Mutating a minibinder against a PadR-like transcriptional regulator

A phenylalanine on one of the target's helices marks the edge of this binding site, which continues across neighboring helices and loops with a mix of aliphatic and amide side chains. The target is a PadR-like family transcriptional regulator, possibly one domain of it, and the binder has 65 residues. No binding was measured: every structure and outcome here is computed.

Target sequence: MSTDLGTAEGMESRELVHFVTQQTRFALINNILQHPEQLPSMYELEELNPSVSEATVYKHVQKLIDAGIVKEVALDDDQRRQGYPWKFYGLTENGREFLDDHNLLAAEETLQQIYKTISDKPEKMVKYENAPRPEDA

Starting binder: NRRRRRDDDDDDDDEEIEALLIAIAVYLEQAGIIFRNFPYLPPGAIKIAMEDLRELIRELRRKLA

Computed backbone of the complex, before any changes:
Amino acid sequence: MSTDLGTAEGMESRELVHFVTQQTRFALINNILQHPEQLPSMYELEELNPSVSEATVYKHVQKLIDAGIVKEVALDDDQRRQGYPWKFYGLTENGREFLDDHNLLAAEETLQQIYKTISDKPEKMVKYENAPRPEDA
Amino acid sequence: NRRRRRDDDDDDDDEEIEALLIAIAVYLEQAGIIFRNFPYLPPGAIKIAMEDLRELIRELRRKLA
Repeated sequence: MSTDLGTAEGMESRELVHFVTQQTRFALINNILQHPEQLPSMYELEELNPSVSEATVYKHVQKLIDAGIVKEVALDDDQRRQGYPWKFYGLTENGREFLDDHNLLAAEETLQQIYKTISDKPEKMVKYENAPRPEDA
Repeated sequence: NRRRRRDDDDDDDDEEIEALLIAIAVYLEQAGIIFRNFPYLPPGAIKIAMEDLRELIRELRRKLA
């Protein structure tokens, strides 16, 4: 990667495109896009990226949050269930608009359709996919 | 219909063609990610990916015509 990791707001468009297309960060954005609610938990993101450490996944999600591309959303305390995730990660309105403007959402519908054909998922993945999400995502 | 108009439309078409070429390249990379996530995808998944790619190519052809 030729750009500074962790670059935040104020990046020029070319720098931000390079930032979001870094291998791990782009995979994470696509993991969000393919998700049925477009709101995976951290556990789902980690499961989909077994070739990188959990710490690395967390680091890149934070970089995407700091850049304003991804948001963390949480269930209210009274909605949380023991043993289920209550924090989820989705695209911000600005992040979605930026990606769309630069044709980085080209496969969004395709990813959604392909994901629906997948029936042979680990039990843990199915559990976390079925965890309730906030309604206003 | 004549192409005699030398206005902003021609410049916009060139930018749209470049954007479509980028979108096709990005599409292929994005599709590759889900195939790496799930290496044993059903034949229906491949059909979906190919049909959607063909639509992008059709759109590019329309802009090049």

The binder meets the target with two helices and the loop between them. Each round mutates the best design so far, called the parent sequence, and is compared with it. All mutations are in the binder.

Round 1. P42Q/I48P is predicted to be strongly deleterious. In the parent, loop residue Pro42 rests on the target's Thr117, and Ile48 in helix 2 lies against the target's Gln113 and Ile114. The variant cannot be placed reliably. Proline may disrupt helix 2 while glutamine loosens the loop. The parent stays.

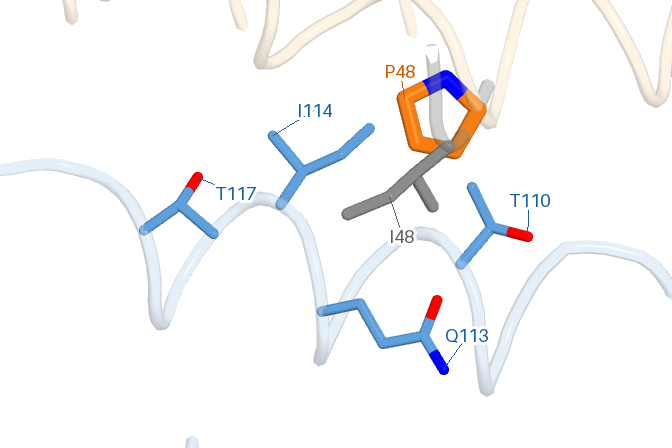
I48P beside target Thr110, Gln113, Ile114 and Thr117, with the old side chain gray, the new one orange and target residues blue. Here and below, any dashes link polar atoms that lie close in one sampled model; the text counts only contacts that most of the models share.

Round 2. With I22M/I48V, predicted affinity is much lower, and the pair is dropped. Binder Ile22 in helix 1 only grazes the target's His102. Valine at 48 is a carbon short of isoleucine and may cover the target's Ile114 less well, but with no dependable model of the complex, so large a loss from such mild changes remains unexplained.

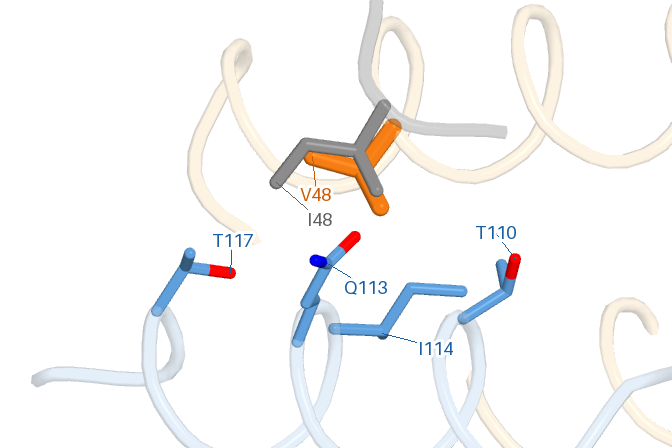
I48V beside target Thr110, Gln113, Ile114 and Thr117.

Round 3. A23E/A49D is expected to reduce affinity sharply. Binder Ala23 in helix 1 sits against the target's Asn103, and Ala49 in helix 2 just reaches its Thr110 and Ile114. The variant's placement is uncertain. These spots may lack the room or the water that a carboxylate needs. Both alanines remain.

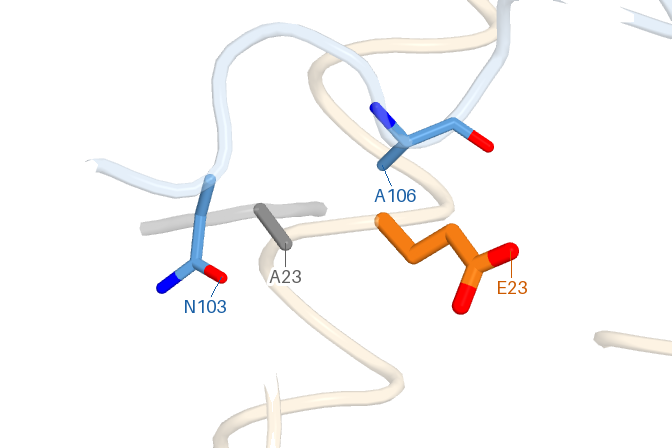
A23E near target Asn103 and Ala106.

Round 4. L41E/D52G is predicted to be highly deleterious and is set aside. The parent's loop residue Leu41 covers target Ile114 and Ile118, while Asp52 in helix 2 hydrogen-bonds to target Thr110. No clear binding mode survives. Glutamate would bring charge to a greasy patch, and glycine both removes the bonding side chain and tends to weaken helices.

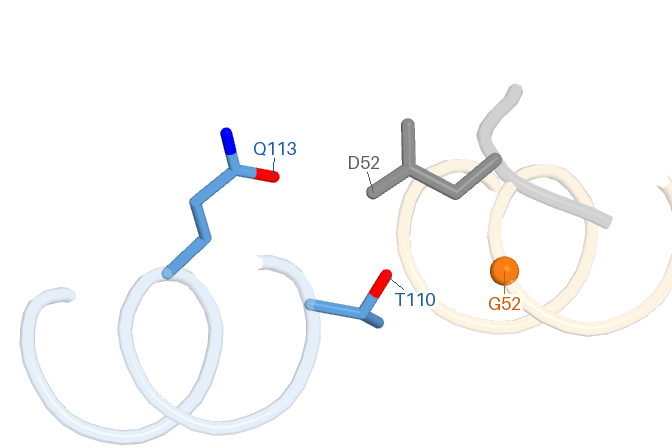
D52G near target Thr110 and Gln113.

Round 5. Predicted affinity falls steeply for A19R/Q30N. Binder Ala19 in helix 1 merely brushes the target's Asn103. Gln30, further along that helix, contacts target Phe26 and hydrogen-bonds to target Asn30 and the backbone of Leu104 and Ala107. The variant has no trustworthy placement. The shorter asparagine may fail to span those partners, though the bulky arginine could also interfere. The parent is kept.

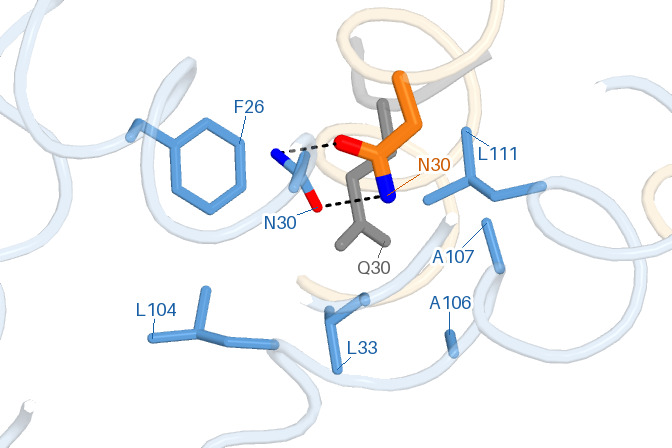
Q30N among target Phe26, Asn30, Leu104 and Ala107.

Round 6. Q30E/I34E is expected to reduce affinity greatly, so the parent stands. Binder Ile34 in helix 1 nestles among the target's Gln34, Leu111, Ile114 and Tyr115. The new complex is too uncertain to read. Glutamate at 34 would likely bury a charge, and at 30 it lacks the amide hydrogens that glutamine can donate to backbone carbonyls.

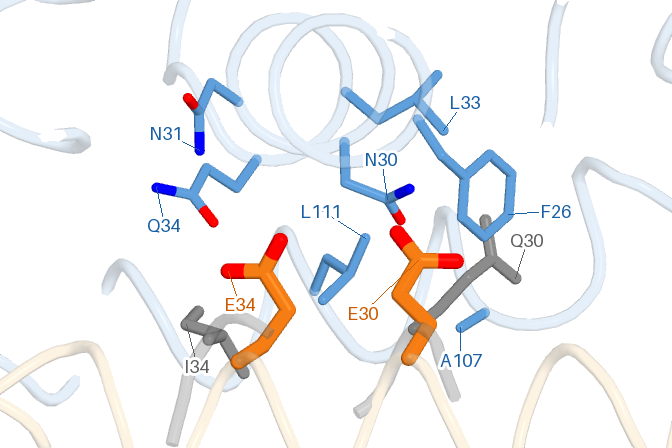
Q30E/I34E laid onto the parent's pose, near target Phe26, Asn30, Gln34 and Leu111.

Round 7. For A23L/L41M, predicted affinity is far lower. Both mutations keep nonpolar character, yet the binder finds no convincing position. Leucine may crowd the target's Asn103 where alanine fits, and flexible methionine may sit less firmly on the target's Ile114 and Ile118. Neither is kept.

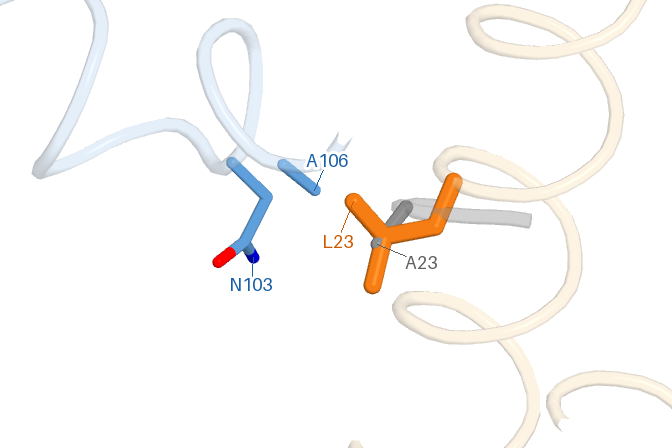
A23L near target Asn103 and Ala106.

Round 8. V26A/F38I is predicted to be severely deleterious and is discarded. Binder Val26 in helix 1 touches the target's Leu104, and loop residue Phe38 fills a space bounded by the target's Leu48, Tyr115, Ile118 and Lys121. The variant yields no reliable complex. Both replacements are smaller, which plausibly leaves hydrophobic surface uncovered.

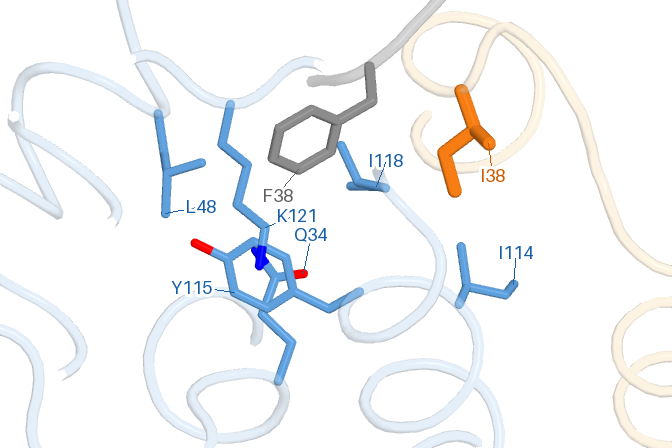
F38I among target Leu48, Tyr115, Ile118 and Lys121.

Round 9. A large drop in affinity is expected from A49R/D52E. Both positions face the target's Thr110 from helix 2, and the variant's binding mode is unresolved. Arginine may be too large and polar beside target Ile114, while glutamate keeps the charge of Asp52 but could misplace its hydrogen bond. The parent is unchanged.

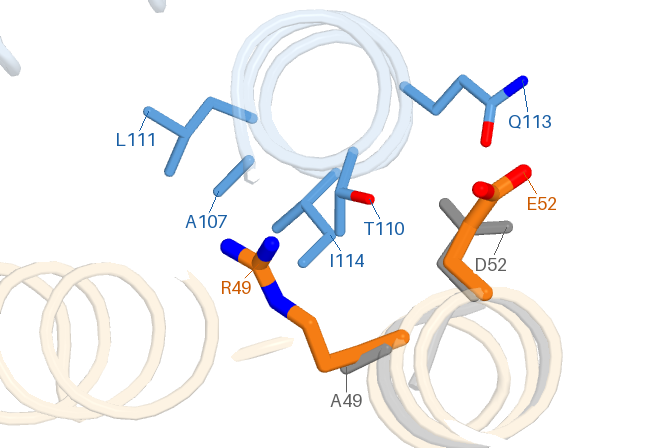
A49R/D52E laid onto the parent's pose, near target Thr110, Gln113 and Ile114.

Round 10. E29N/Q30I is predicted to be deleterious and is not kept. Binder Glu29 and Gln30 both lean on the target's Phe26 from helix 1. Asparagine offers that ring less side chain, and isoleucine cannot make glutamine's hydrogen bonds. Either could matter, but the modelled complex is too doubtful to tell.

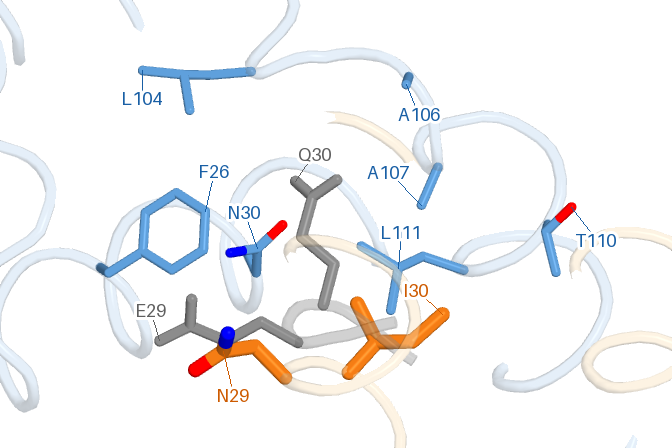
E29N/Q30I near target Phe26, Asn30, Leu104 and Ala107.

Round 11. A19S/N37T gives a much lower predicted affinity. Binder Asn37, at the end of helix 1, hydrogen-bonds to the target's Asn31 and Gln34 and to the backbone of its Leu48. The variant does not settle into a credible position. Short, branched threonine probably cannot reproduce that network, although the serine's share is unknown. The parent carries on.

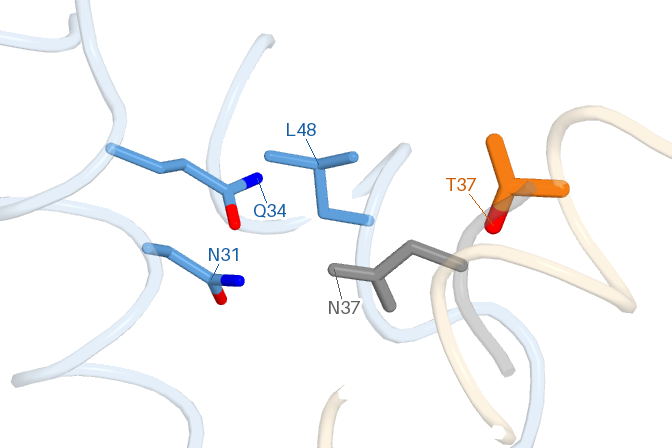
N37T near target Asn31, Gln34 and Leu48.

Round 12. A19S/Y27F is predicted to be strongly beneficial. Ser19 gains a hydrogen bond to the target's Asn103, which alanine scarcely reached. Phe27 in helix 1 covers target Ala106, Ala107 and Thr110 as tyrosine did, suggesting the ring suffices there. Binder Phe35 now meets target Ile114, while Leu41 leaves it. The gain cannot be assigned to one mutation, but serine's presence here makes N37T the likelier cause of the loss in round 11. This variant becomes the parent sequence.

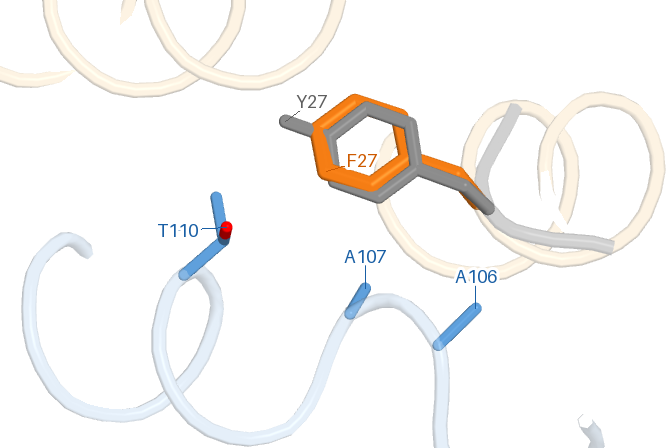
Y27F against target Ala106, Ala107 and Thr110.

Round 13. F27V/F38A is expected to reduce affinity drastically relative to the new parent, which is retained. The mutations remove one ring from the target's Ala106, Ala107 and Thr110 and another from the space between its Leu48 and Tyr115. No secure placement remains, probably because the small replacements bury too little surface.

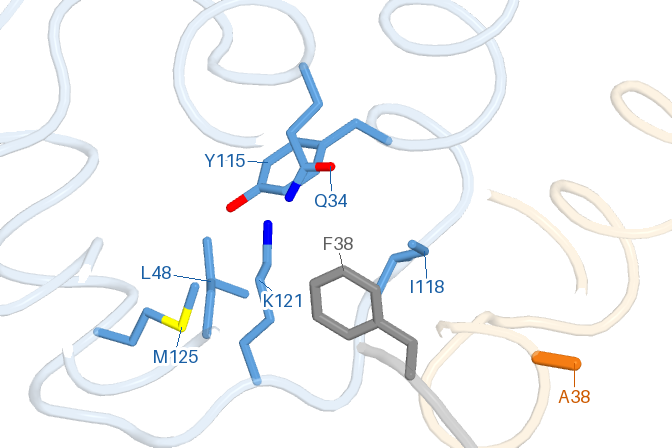
F38A laid onto the parent's pose, among target Leu48, Tyr115, Ile118 and Lys121.

Round 14. Predicted affinity is far lower with Q30D/A45E. Binder Gln30 retains its hydrogen bonds in this parent and also touches target Leu111, while Ala45 in helix 2 lies on target Ile114. The variant's position is indeterminate. Aspartate is short and a poor partner for backbone carbonyls, and glutamate would press charge against an aliphatic side chain. Both are dropped.

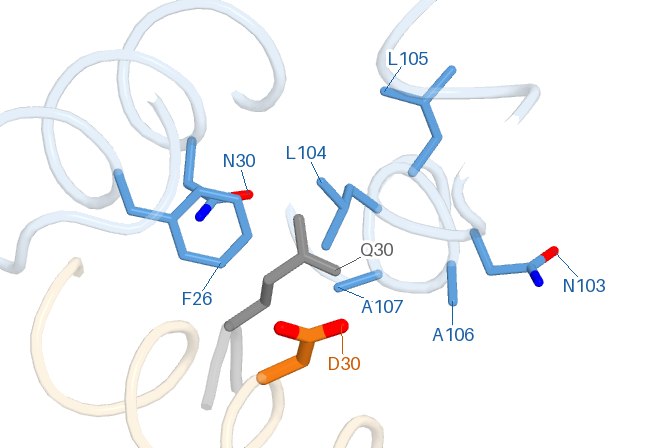
Q30D near target Phe26, Asn30, Leu104 and Ala107.

Round 15. I33L/I34F is predicted to be deleterious, so the parent stays. In helix 1, Leu33 keeps isoleucine's contacts with target Phe26 and Ala27 but loses target Asn30. Phe34 touches the same residues as Ile34. However, binder Asn37 loses its hydrogen bonds to the target's Asn31 and Gln34 and its packing against Leu48. The altered shapes may nudge the end of the helix away from its partners.

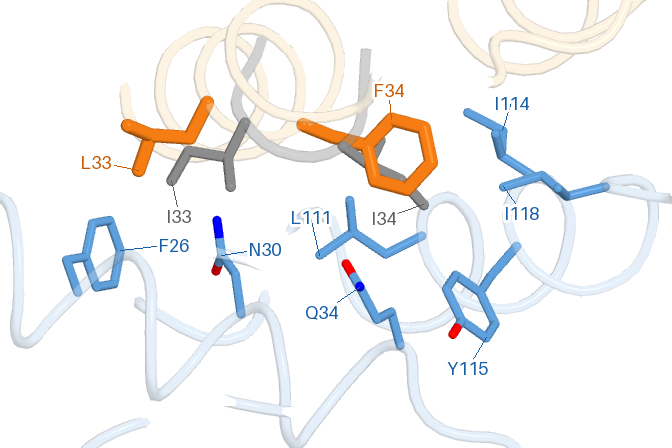
I33L/I34F near target Phe26, Asn30, Gln34, Leu111, Ile114 and Tyr115.

Round 16. F27Q/I34W is expected to reduce affinity substantially and is not carried forward. The complex can no longer be modelled with confidence. Glutamine replaces a flat nonpolar face over the target's Ala106 and Ala107, and tryptophan may overfill the hollow lined by its Leu111, Ile114 and Tyr115.

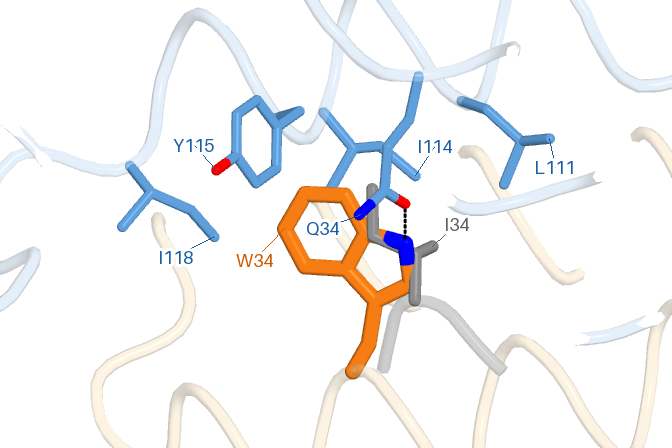
I34W among target Gln34, Leu111, Ile114 and Tyr115.

Round 17. I33Q/A45M brings a steep fall in predicted affinity. Binder Ile33 covers the target's Phe26, Ala27 and Asn30, and Ala45 sits close to its Ile114. The variant lacks a believable binding mode. Glutamine may be too polar for the first spot, or methionine too long for the second. The parent is kept.

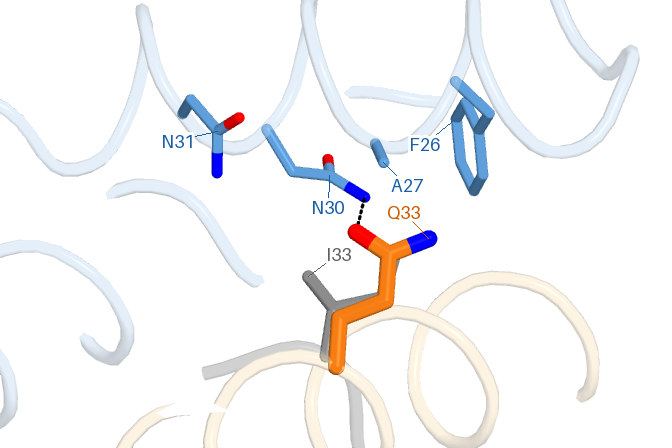
I33Q near target Phe26, Ala27, Asn30 and Asn31.

Round 18. F27Y/D52Y is predicted to be beneficial. Where Asp52 bonded to target Thr110, Tyr52 lies against Thr110 and Ala107 and hydrogen-bonds to the backbone of Ala106. The restored Tyr27 now touches only target Ala107, so the new ring appears to take over part of its surface. Binder Arg36 gains a hydrogen bond to target Asn49, and Ala49 closes onto target Ile114. In exchange, Ser19 loses its bond to target Asn103, Gln30 its bond to the Ala107 backbone, and Val26 its contact with Ala106. Both mutations pass into the parent sequence, which keeps Ser19.

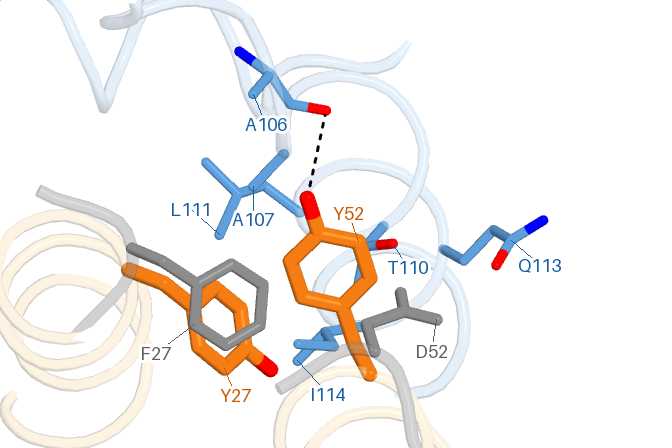
F27Y/D52Y near target Ala106, Ala107 and Thr110.

Round 19. With I34F/N37S, predicted affinity is much lower, and the parent stands. Here binder Asn37 contacts the target's Leu48 and hydrogen-bonds to its backbone, while Ile34 still sits by target Leu111 and Tyr115. The variant has no well-defined placement. Phe34 was compatible with a modelled complex in round 15, so serine's short reach may add to the damage, though the parents differ.

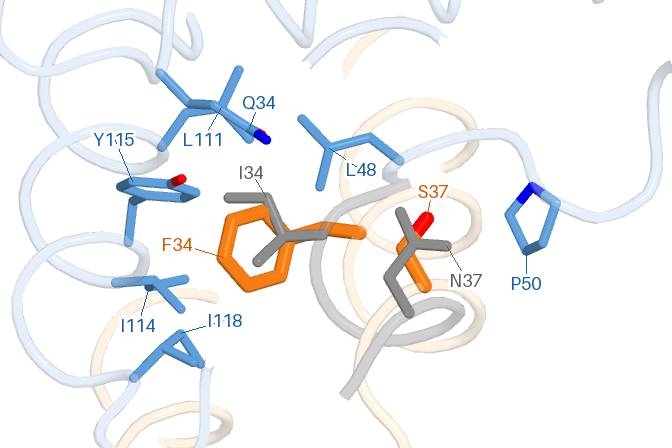
I34F/N37S near target Gln34, Leu48, Leu111, Ile114 and Tyr115.

The best design is the one from round 18. It differs from the start by A19S/D52Y, has a much higher predicted affinity, and its interface is modelled with confidence.

Final binder: NRRRRRDDDDDDDDEEIESLLIAIAVYLEQAGIIFRNFPYLPPGAIKIAMEYLRELIRELRRKLA

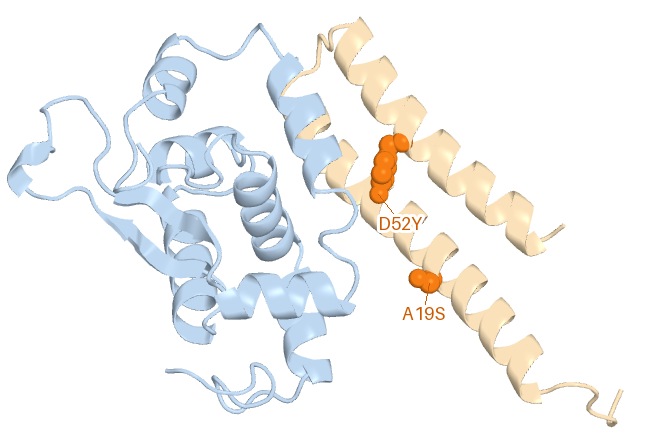
The whole final complex, with the target pale blue, the binder pale orange and side chains that differ from the start as orange spheres.

Because mutations came in pairs, the preferences at individual positions are inferences. In helix 1, the predictions favor glutamine at binder position 30, long enough to bond to target Asn30 and the Leu104 backbone. They favor isoleucine at 33 over target Phe26, isoleucine at 34 against target Leu111, Ile114 and Tyr115, and asparagine at 37 to reach the target's Leu48 backbone. In the loop, they favor phenylalanine at 38, between target Leu48, Tyr115 and Ile118.

Around target Ala106, Ala107 and Thr110, the predictions favor aromatic rings: phenylalanine or tyrosine at binder position 27, and tyrosine at 52. Helix 2 appears to fit best along target Ile114 and Thr117 with alanines at 45 and 49 and isoleucine at 48. Serine at 19 accompanies both predicted gains, although its hydrogen bond does not persist.

The predictions disfavor new charges on the hydrophobic face, proline or glycine in helix 2, shorter side chains at 30, 37 and 38, and added bulk at 23, 34, 45 and 49.